Designing a minibinder against a DUF2202 domain-containing protein

The binder covers a largely helical surface on a DUF2202 domain-containing protein from Rhodospirillales, where arginines, histidines and acidic side chains lie among small nonpolar residues, with a proline-bearing loop at one edge. The binder is a helical miniprotein of 74 residues.

Target sequence: MTCRRDMEPCGCSTPEGHGRCLTDAARAALLAALDMEYRAAAVYEAVLRRFGPMPPFTHVLRSEQRHAAVLGALLEGHGVAAPPSSYDPAQVSLPASLWEACEAAAAGKEASAERYDRDLLPAAEGHEEVRTVFLRLRDAALHCQLPAFRHWIELHRREEPTGDAA

Starting binder sequence: MKKEIKILLEDIEDLLKKMEEFGSKDSLKKLYKKLKKLQKEAFNSDDSKIFDKIDKLLFKIAIYIAKVERREKK

Backbone model:
Amino acid sequence: MTCRRDMEPCGCSTPEGHGRCLTDAARAALLAALDMEYRAAAVYEAVLRRFGPMPPFTHVLRSEQRHAAVLGALLEGHGVAAPPSSYDPAQVSLPASLWEACEAAAAGKEASAERYDRDLLPAAEGHEEVRTVFLRLRDAALHCQLPAFRHWIELHRREEPTGDAA
Amino acid sequence: MKKEIKILLEDIEDLLKKMEEFGSKDSLKKLYKKLKKLQKEAFNSDDSKIFDKIDKLLFKIAIYIAKVERREKK
């Protein structure tokens, strides 16, 4: 299951290449996390295409692309080929307004954190390197990305006389 | 402030290269908290690279903390 430094029974990549030591559950969790980042990036790109470039979407899109690269590298380090994204931003269904898109993005970050807690972290039990990355991603979602969306919503609530902002 | 943040991030990145083998868990955790606070101050930055650069550093620090914790268990 977990490969250690003093036991390297295969060509695993952690710390020197332990990809073949992932359990099926941990591999599935890594692929699921990667899929979550791909989906989020496609949504944010769709928002930017429709509404124009703006924080927080420019900031979080860049971060999601980097998070996907981190997860991909972690998969490849364990001998698992990282799939490319199958999501097309042109096919993403968006809410009618930017406000609704920001609210959905915030809710999405809350849901991501819940999935890490409920499904992904338990599935990575025994895989310290994977769990460290998952914990950082959970923290990024809750304490960096979600606040960015909430900050945008609060800032524009004072500036826009829309009925929803009341 | 943007210039100061960029200079600080470069210094922190260089420091982290040295701390990979030598950093204490306590000093790494303090840096982690400071960078999270700094990242919140960058929400409205017109340079999205600053926000992402801080996130990259936070990943590195989290990994280093895990390495230190493993060493302390041995």

All structures and all changes in binding described here are computational predictions, and none has been checked by measurement. Every mutation is in the binder, and each variant is made from the running best, initially the starting design.

1. Is Asp52 to His with Arg70 to Asn an upgrade over the running best for binding? No, it's predicted to be a large downgrade. In the binder's third helix, Asp52 forms a salt bridge with target Arg66, and Arg70 does so with target Glu128. The variant cannot be placed reliably on the target. Giving up complementary charges is a plausible cause, though neither mutation is tested alone.

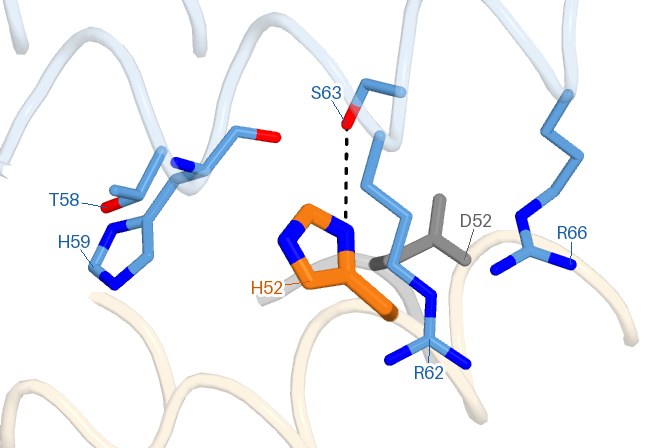
Asp52 to His near target Arg62 and Arg66, with the old side chain gray, the new one orange and target residues blue. The close-ups each come from a single predicted structure, whose polar contacts are dashed; the text counts only contacts that most of the models share.

2. What is your verdict on Tyr32 to Trp with Ser48 to Thr: a help, a hindrance, or neither for binding? A major hindrance, by prediction. Tyr32, in the second helix, hydrogen-bonds to target Arg136 and Asp139, while Ser48, in the third, hydrogen-bonds to target Arg62. Tryptophan lacks the tyrosine hydroxyl and threonine adds a branch near the backbone, but without a dependable model of the complex, either explanation is a guess.

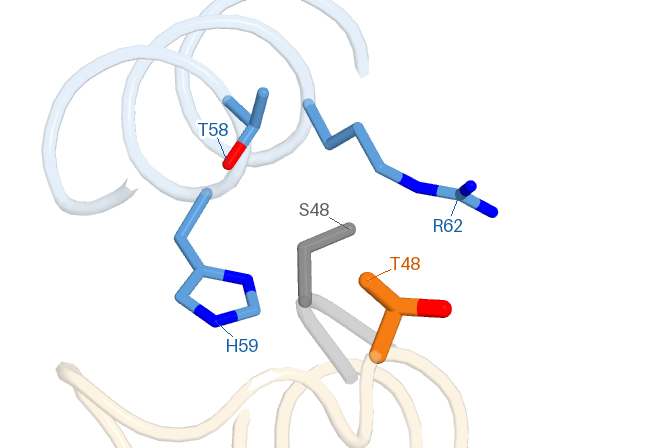
Ser48 to Thr beside target Thr58, His59 and Arg62.

3. Assume Phe51 to Arg and Leu58 to Arg are introduced. Is binding predicted to drop? Yes, it's predicted to drop sharply. On the third helix, Phe51 rests against target His59 and Leu58 against target Arg136. No convincing arrangement emerges for the variant, perhaps because it brings positive charges to an arginine-rich surface.

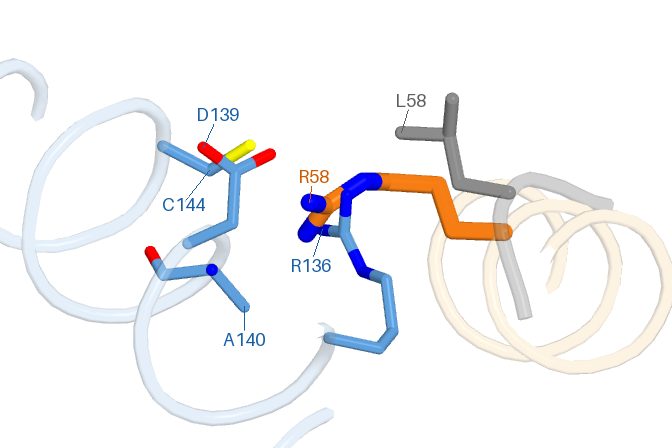
Leu58 to Arg, laid onto the earlier design's pose, near target Arg136 and Asp139.

4. Can I order Gln39 to Leu with Phe59 to Glu without worrying about losing binding? No, predicted binding falls steeply. Gln39, in the second helix, touches target Cys144. Phe59, in the third, nestles among target Arg66, His67, Val70, Arg136 and Leu137. The new contacts are uncertain, but burying a carboxylate in that partly nonpolar site would probably be costly.

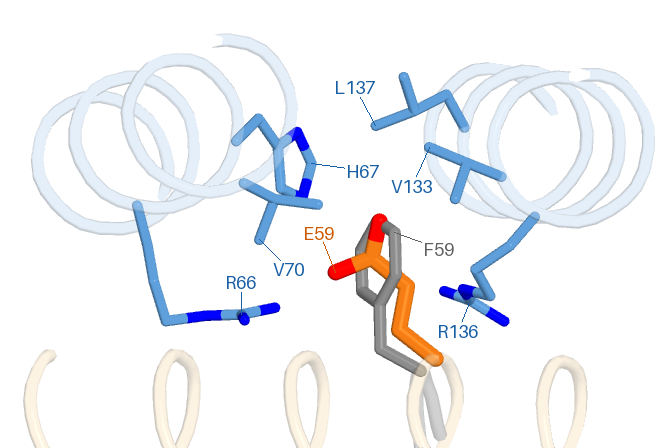
Phe59 to Glu, laid onto the earlier design's pose, among target His67, Val70, Arg136 and Leu137.

5. Is Phe43 to Ile with Phe51 to Tyr an upgrade for binding? Yes, it's a predicted upgrade. Late in the second helix, Phe43 lies against target Pro147, Ala148 and His151, whereas Ile43 meets target Pro56, Cys144, Gln145 and Ala148. Tyr51 keeps the ring contact with target His59 and also reaches target Ser63, a polar neighbor that may suit its hydroxyl. Either mutation could be responsible, and both enter the running best.

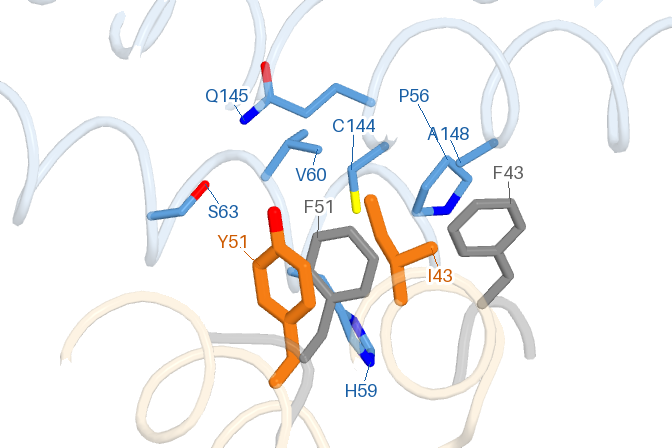
Phe43 to Ile and Phe51 to Tyr with target Pro56, His59, Ser63 and Ala148.

6. Would you call Asn44 to Phe with Lys56 to Ile a help, a hindrance, or neither? Neither, really: predicted binding is about the same. Binder position 44, in the second helix, trades a hydrogen bond to target Trp152 for packing against target Pro56, Ala148 and His151. Ile56, in the third, leans on target Arg66 as the lysine does. Gains and losses may cancel, and neither mutation is kept.

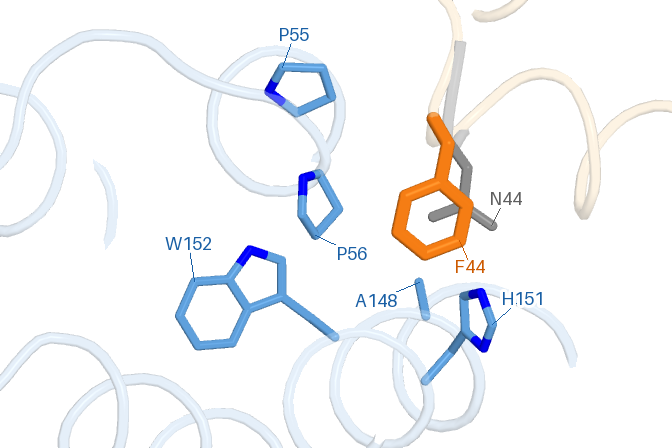
Asn44 to Phe near target Pro56, Ala148, His151 and Trp152.

7. Suppose Ile43 to Leu and Tyr51 to Gly are made together. Is binding predicted to drop? Yes, and by a lot. Leu43 still reaches target Cys144 and Ala148, but Gly51 gives up the tyrosine's contacts with target His59 and Ser63. The missing ring seems the likelier cause, especially as glycine also tends to destabilize helices.

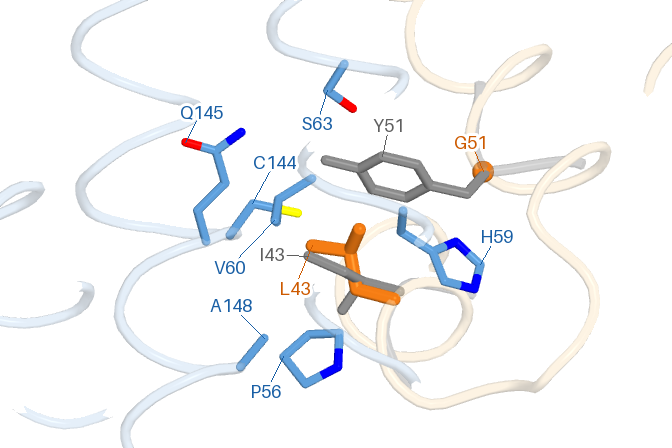
Ile43 to Leu and Tyr51 to Gly with target His59, Ser63, Cys144 and Ala148.

8. Can I order Tyr51 to His with Asp52 to Glu and expect to keep binding? No, binding is predicted to drop. His51 stays against target His59 but no longer reaches Ser63. The longer Glu52 moves its salt bridge from target Arg66 to target Arg62. A ring and a negative charge both survive, which suggests that their exact reach matters.

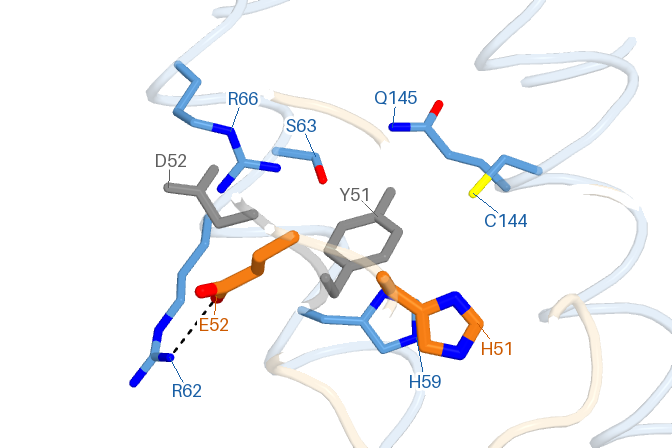
Tyr51 to His and Asp52 to Glu beside target His59, Arg62, Ser63 and Arg66.

9. Is Tyr51 to His with Asp52 to Leu an upgrade over the running best? No, the prediction is a severe downgrade, with no trustworthy placement of the binder. Leucine cannot replace the salt bridge from Asp52 to target Arg66. The previous variant also carries His51 and suffers less, so an acid appears preferable to leucine at binder position 52.

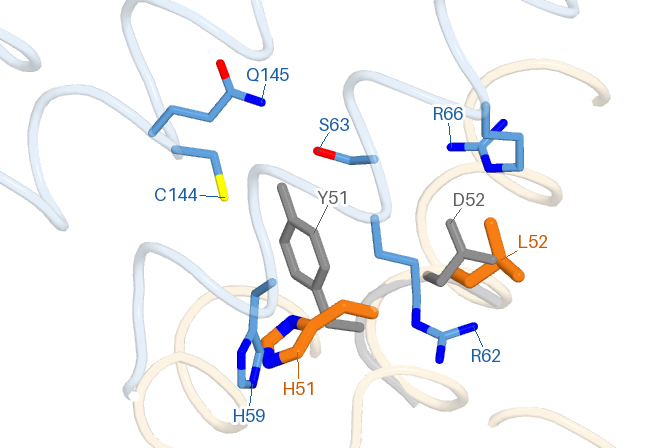
Tyr51 to His and Asp52 to Leu, laid onto the earlier design's pose, near target His59, Arg62 and Arg66.

10. How would you judge Ser48 to Ile with Ala66 to Arg: a help, a hindrance, or neither? A help to predicted binding. Ile48 exchanges the serine's hydrogen bond to target Arg62 for packing across target Thr58, His59 and Arg62. Farther along the third helix, binder Ala66 touches only target Thr132, while the arginine extends to target Glu128 and Glu129, whose negative charge probably suits it. The credit cannot be divided, and both mutations are carried forward.

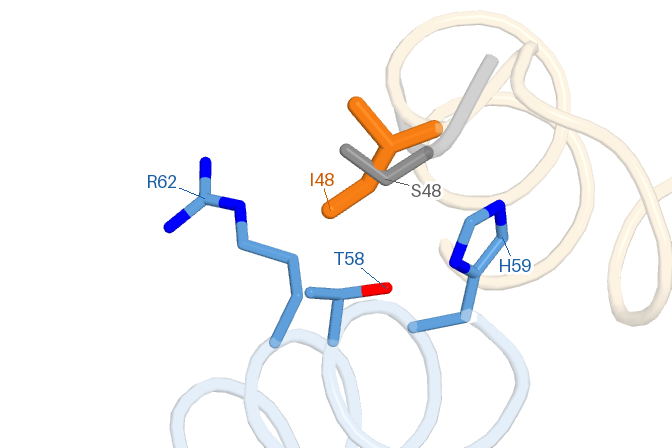
Ser48 to Ile beside target Thr58, His59 and Arg62.

11. Assume Phe59 to His and Ala62 to Leu are introduced. Is binding predicted to drop? Yes, predicted to drop a long way. Binder Phe59 sits among target His67, Val70, Arg136 and Leu137, and Ala62, a helical turn away, just grazes target Thr132 and Arg136. In the variant the binder shifts, and neither new side chain keeps a lasting contact. Histidine may be too polar for its site, or leucine too bulky for the alanine's space.

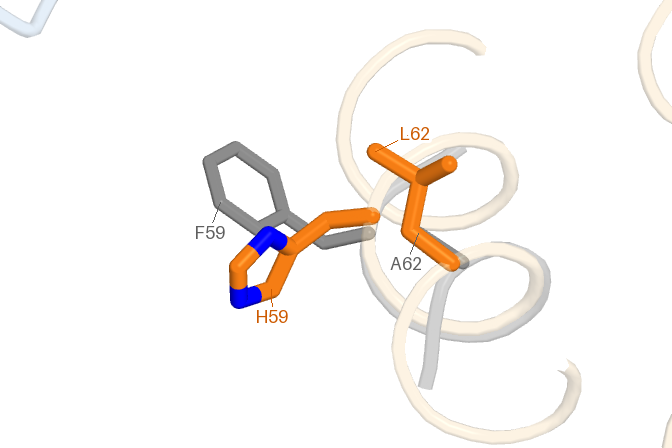
Phe59 to His and Ala62 to Leu, with the old binder laid onto the new pose and no target residue close enough to draw.

12. Is it safe for binding to order Ile48 to Tyr with Leu58 to Glu? No, binding is expected to weaken greatly. Tyr48 touches the same target residues as the isoleucine, and Glu58 stays against target Arg136 and even adds a salt bridge to it. These contacts do not explain the loss, although stripping water from the glutamate might cost more than the bridge returns.

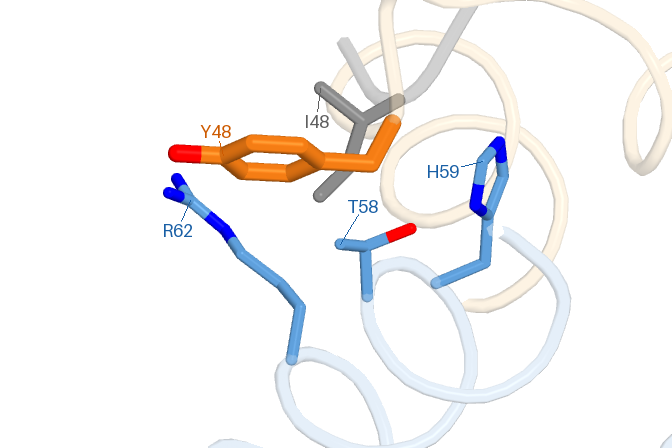
Ile48 to Tyr beside target Thr58, His59 and Arg62.

13. Is Asp55 to Asn with Leu58 to Ile an upgrade for binding? No, it's computed to be a large downgrade. Midway along the third helix, Asp55 forms a salt bridge with target Arg66 and a hydrogen bond with target His67. Asparagine removes the charge, and isoleucine changes the shape facing target Arg136. The variant has no reliable bound structure, so blaming the charge remains an inference.

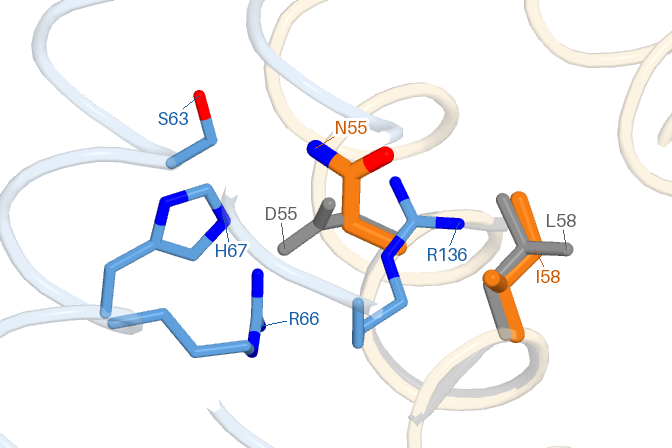
Asp55 to Asn and Leu58 to Ile, laid onto the earlier design's pose, near target Arg66, His67 and Arg136.

14. What is your verdict on Lys40 to Leu with Val68 to Ala: a help, a hindrance, or neither? A help, according to the prediction. Lys40, in the second helix, only brushes target His143 and Cys144, whereas Leu40 settles onto the largely nonpolar patch of target Cys144, Pro147 and Ala148. The backbone at binder Asp47 and Ile48 also gains hydrogen bonding to target His59. Binder position 68 has no persistent target contact either way, so the leucine is the likelier contributor, though it is not tested alone. Both mutations join the running best.

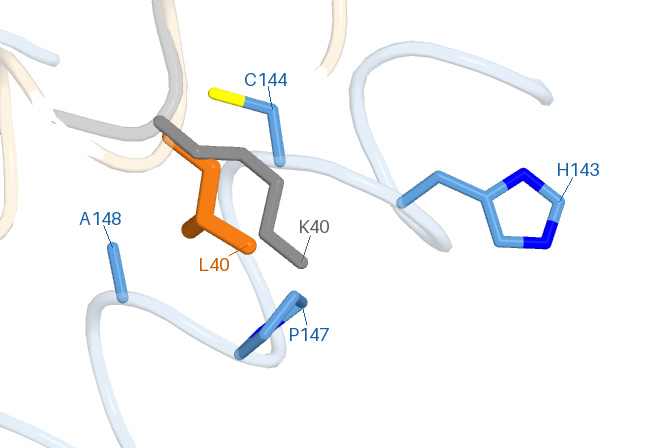
Lys40 to Leu near target His143, Cys144, Pro147 and Ala148.

15. Suppose the binder takes Leu58 to Asp and Arg66 to Phe. Is binding predicted to drop? Yes, heavily. Asp58 gains a salt bridge with target Arg136 but sits close to the like charge of target Asp139. Phe66 still touches target Thr132, yet loses the arginine's hydrogen bond to it and its contact with target Glu128. Repulsion and lost polar contacts may both contribute.

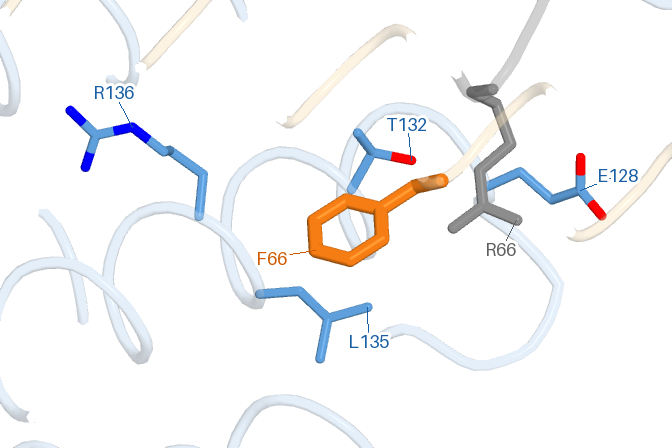
Binder Arg66 to Phe near target Glu128, Thr132 and Leu135.

16. Can I order the binder with Leu58 to Val and Arg66 to Gln without worrying about binding? No, modelled binding drops. Val58 still meets target Arg136, with a shorter side chain. Gln66 rests on target Thr132 without the arginine's hydrogen bond or its reach to target Glu128. The loss is milder than in the previous variant, possibly because binder position 58 stays nonpolar.

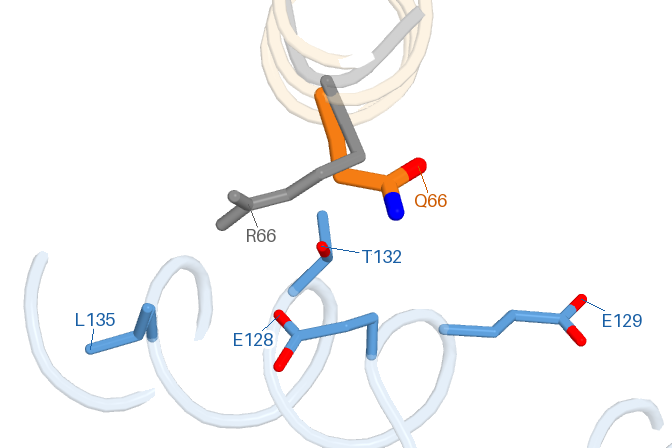
Binder Arg66 to Gln near target Glu128, Glu129 and Thr132.

17. Is Leu40 to Tyr with Asp55 to Pro an upgrade over the running best? No, it's a steep predicted downgrade, and the binder's placement becomes uncertain. Proline cannot reproduce the aspartate's bonds to target Arg66 and His67, and it probably distorts the third helix. Tyrosine may also fit poorly where Leu40 meets target Cys144, Pro147 and Ala148.

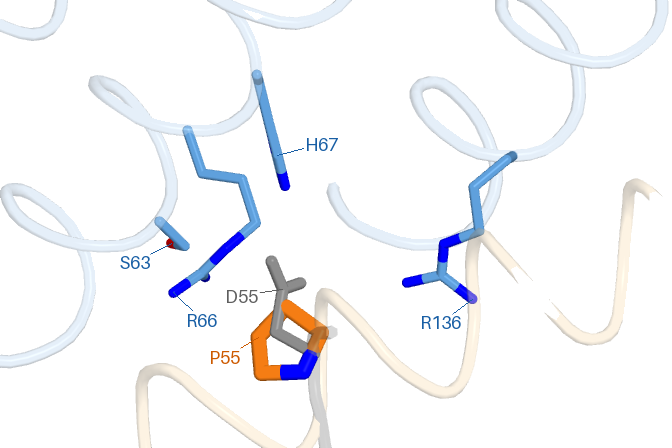
Asp55 to Pro, laid onto the earlier design's pose, near target Arg66, His67 and Arg136.

18. Is Lys18 to Arg with Lys36 to Tyr a help, a hindrance, or neither? Neither, really, as predicted binding stays level. Binder position 18, in the first helix, engages the target in neither form. In the second helix, Tyr36 gives up the lysine's salt bridge with target Asp139, hydrogen-bonds to target Arg136 and Ala140, and reaches target His143 and Cys144. Binder Tyr32 meanwhile loses its hold on target Arg136, which may offset the gains. Neither mutation is kept.

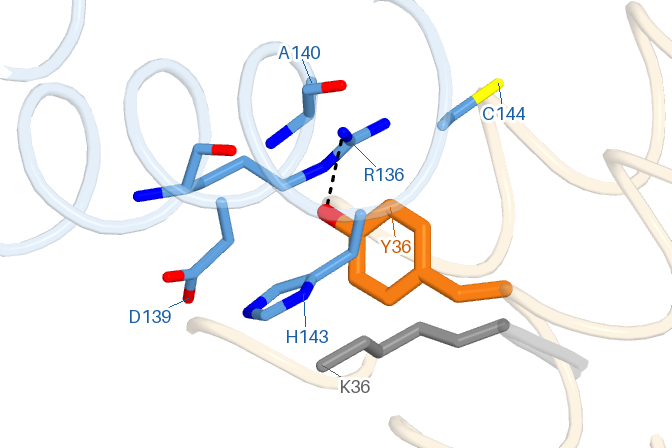
Lys36 to Tyr among target Arg136, Asp139, Ala140, His143 and Cys144.

The best design overall is variant 14, which carries Lys40 to Leu, Phe43 to Ile, Ser48 to Ile, Phe51 to Tyr, Ala66 to Arg and Val68 to Ala. It is predicted to bind far better than the starting design, and its interface is modelled with confidence.

Final binder sequence: MKKEIKILLEDIEDLLKKMEEFGSKDSLKKLYKKLKKLQLEAINSDDIKIYDKIDKLLFKIAIYIRKAERREKK

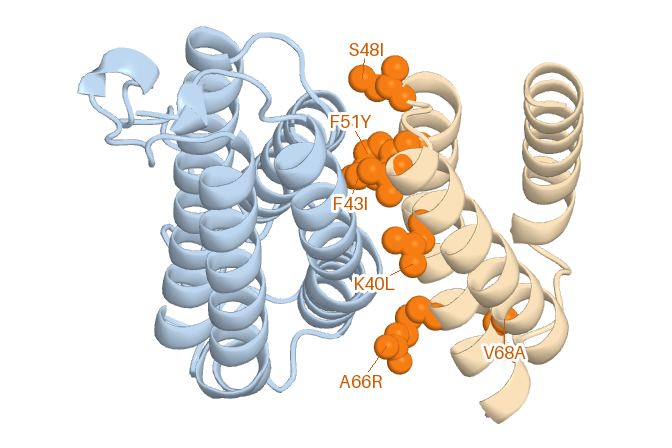
The whole final complex, with the target pale blue, the binder pale orange and side chains that differ from the start as orange spheres.

The predictions favor a binder whose second and third helices combine nonpolar packing with well-placed charges, though mutations come in pairs, so individual preferences are inferred. Aliphatic side chains suit one end of the site: binder Leu40 on target Cys144, Pro147 and Ala148, Ile43 on target Pro56, His59 and Ala148, and Ile48 across target Thr58, His59 and Arg62. Aromatic rings are favored at binder Tyr51, which reaches target His59 and Ser63, and at binder Phe59, against target Val70 and Leu137. Target Arg136 is best met by binder Leu58, with a small Ala62 nearby.

Among polar contacts, the predictions favor aspartates at binder positions 52 and 55 facing target Arg66, arginine at binder position 66 near target Glu128 and Thr132, and binder Tyr32 bonded to target Arg136 and Asp139. Binder positions 36, 44 and 56 appear more tolerant. They disfavor removing the acids at binder positions 52 and 55, putting a charge at 58, shrinking or removing the rings at 51 and 59, and placing glycine or proline within the third helix. An added salt bridge or a wider spread of contacts does not by itself ensure better predicted binding.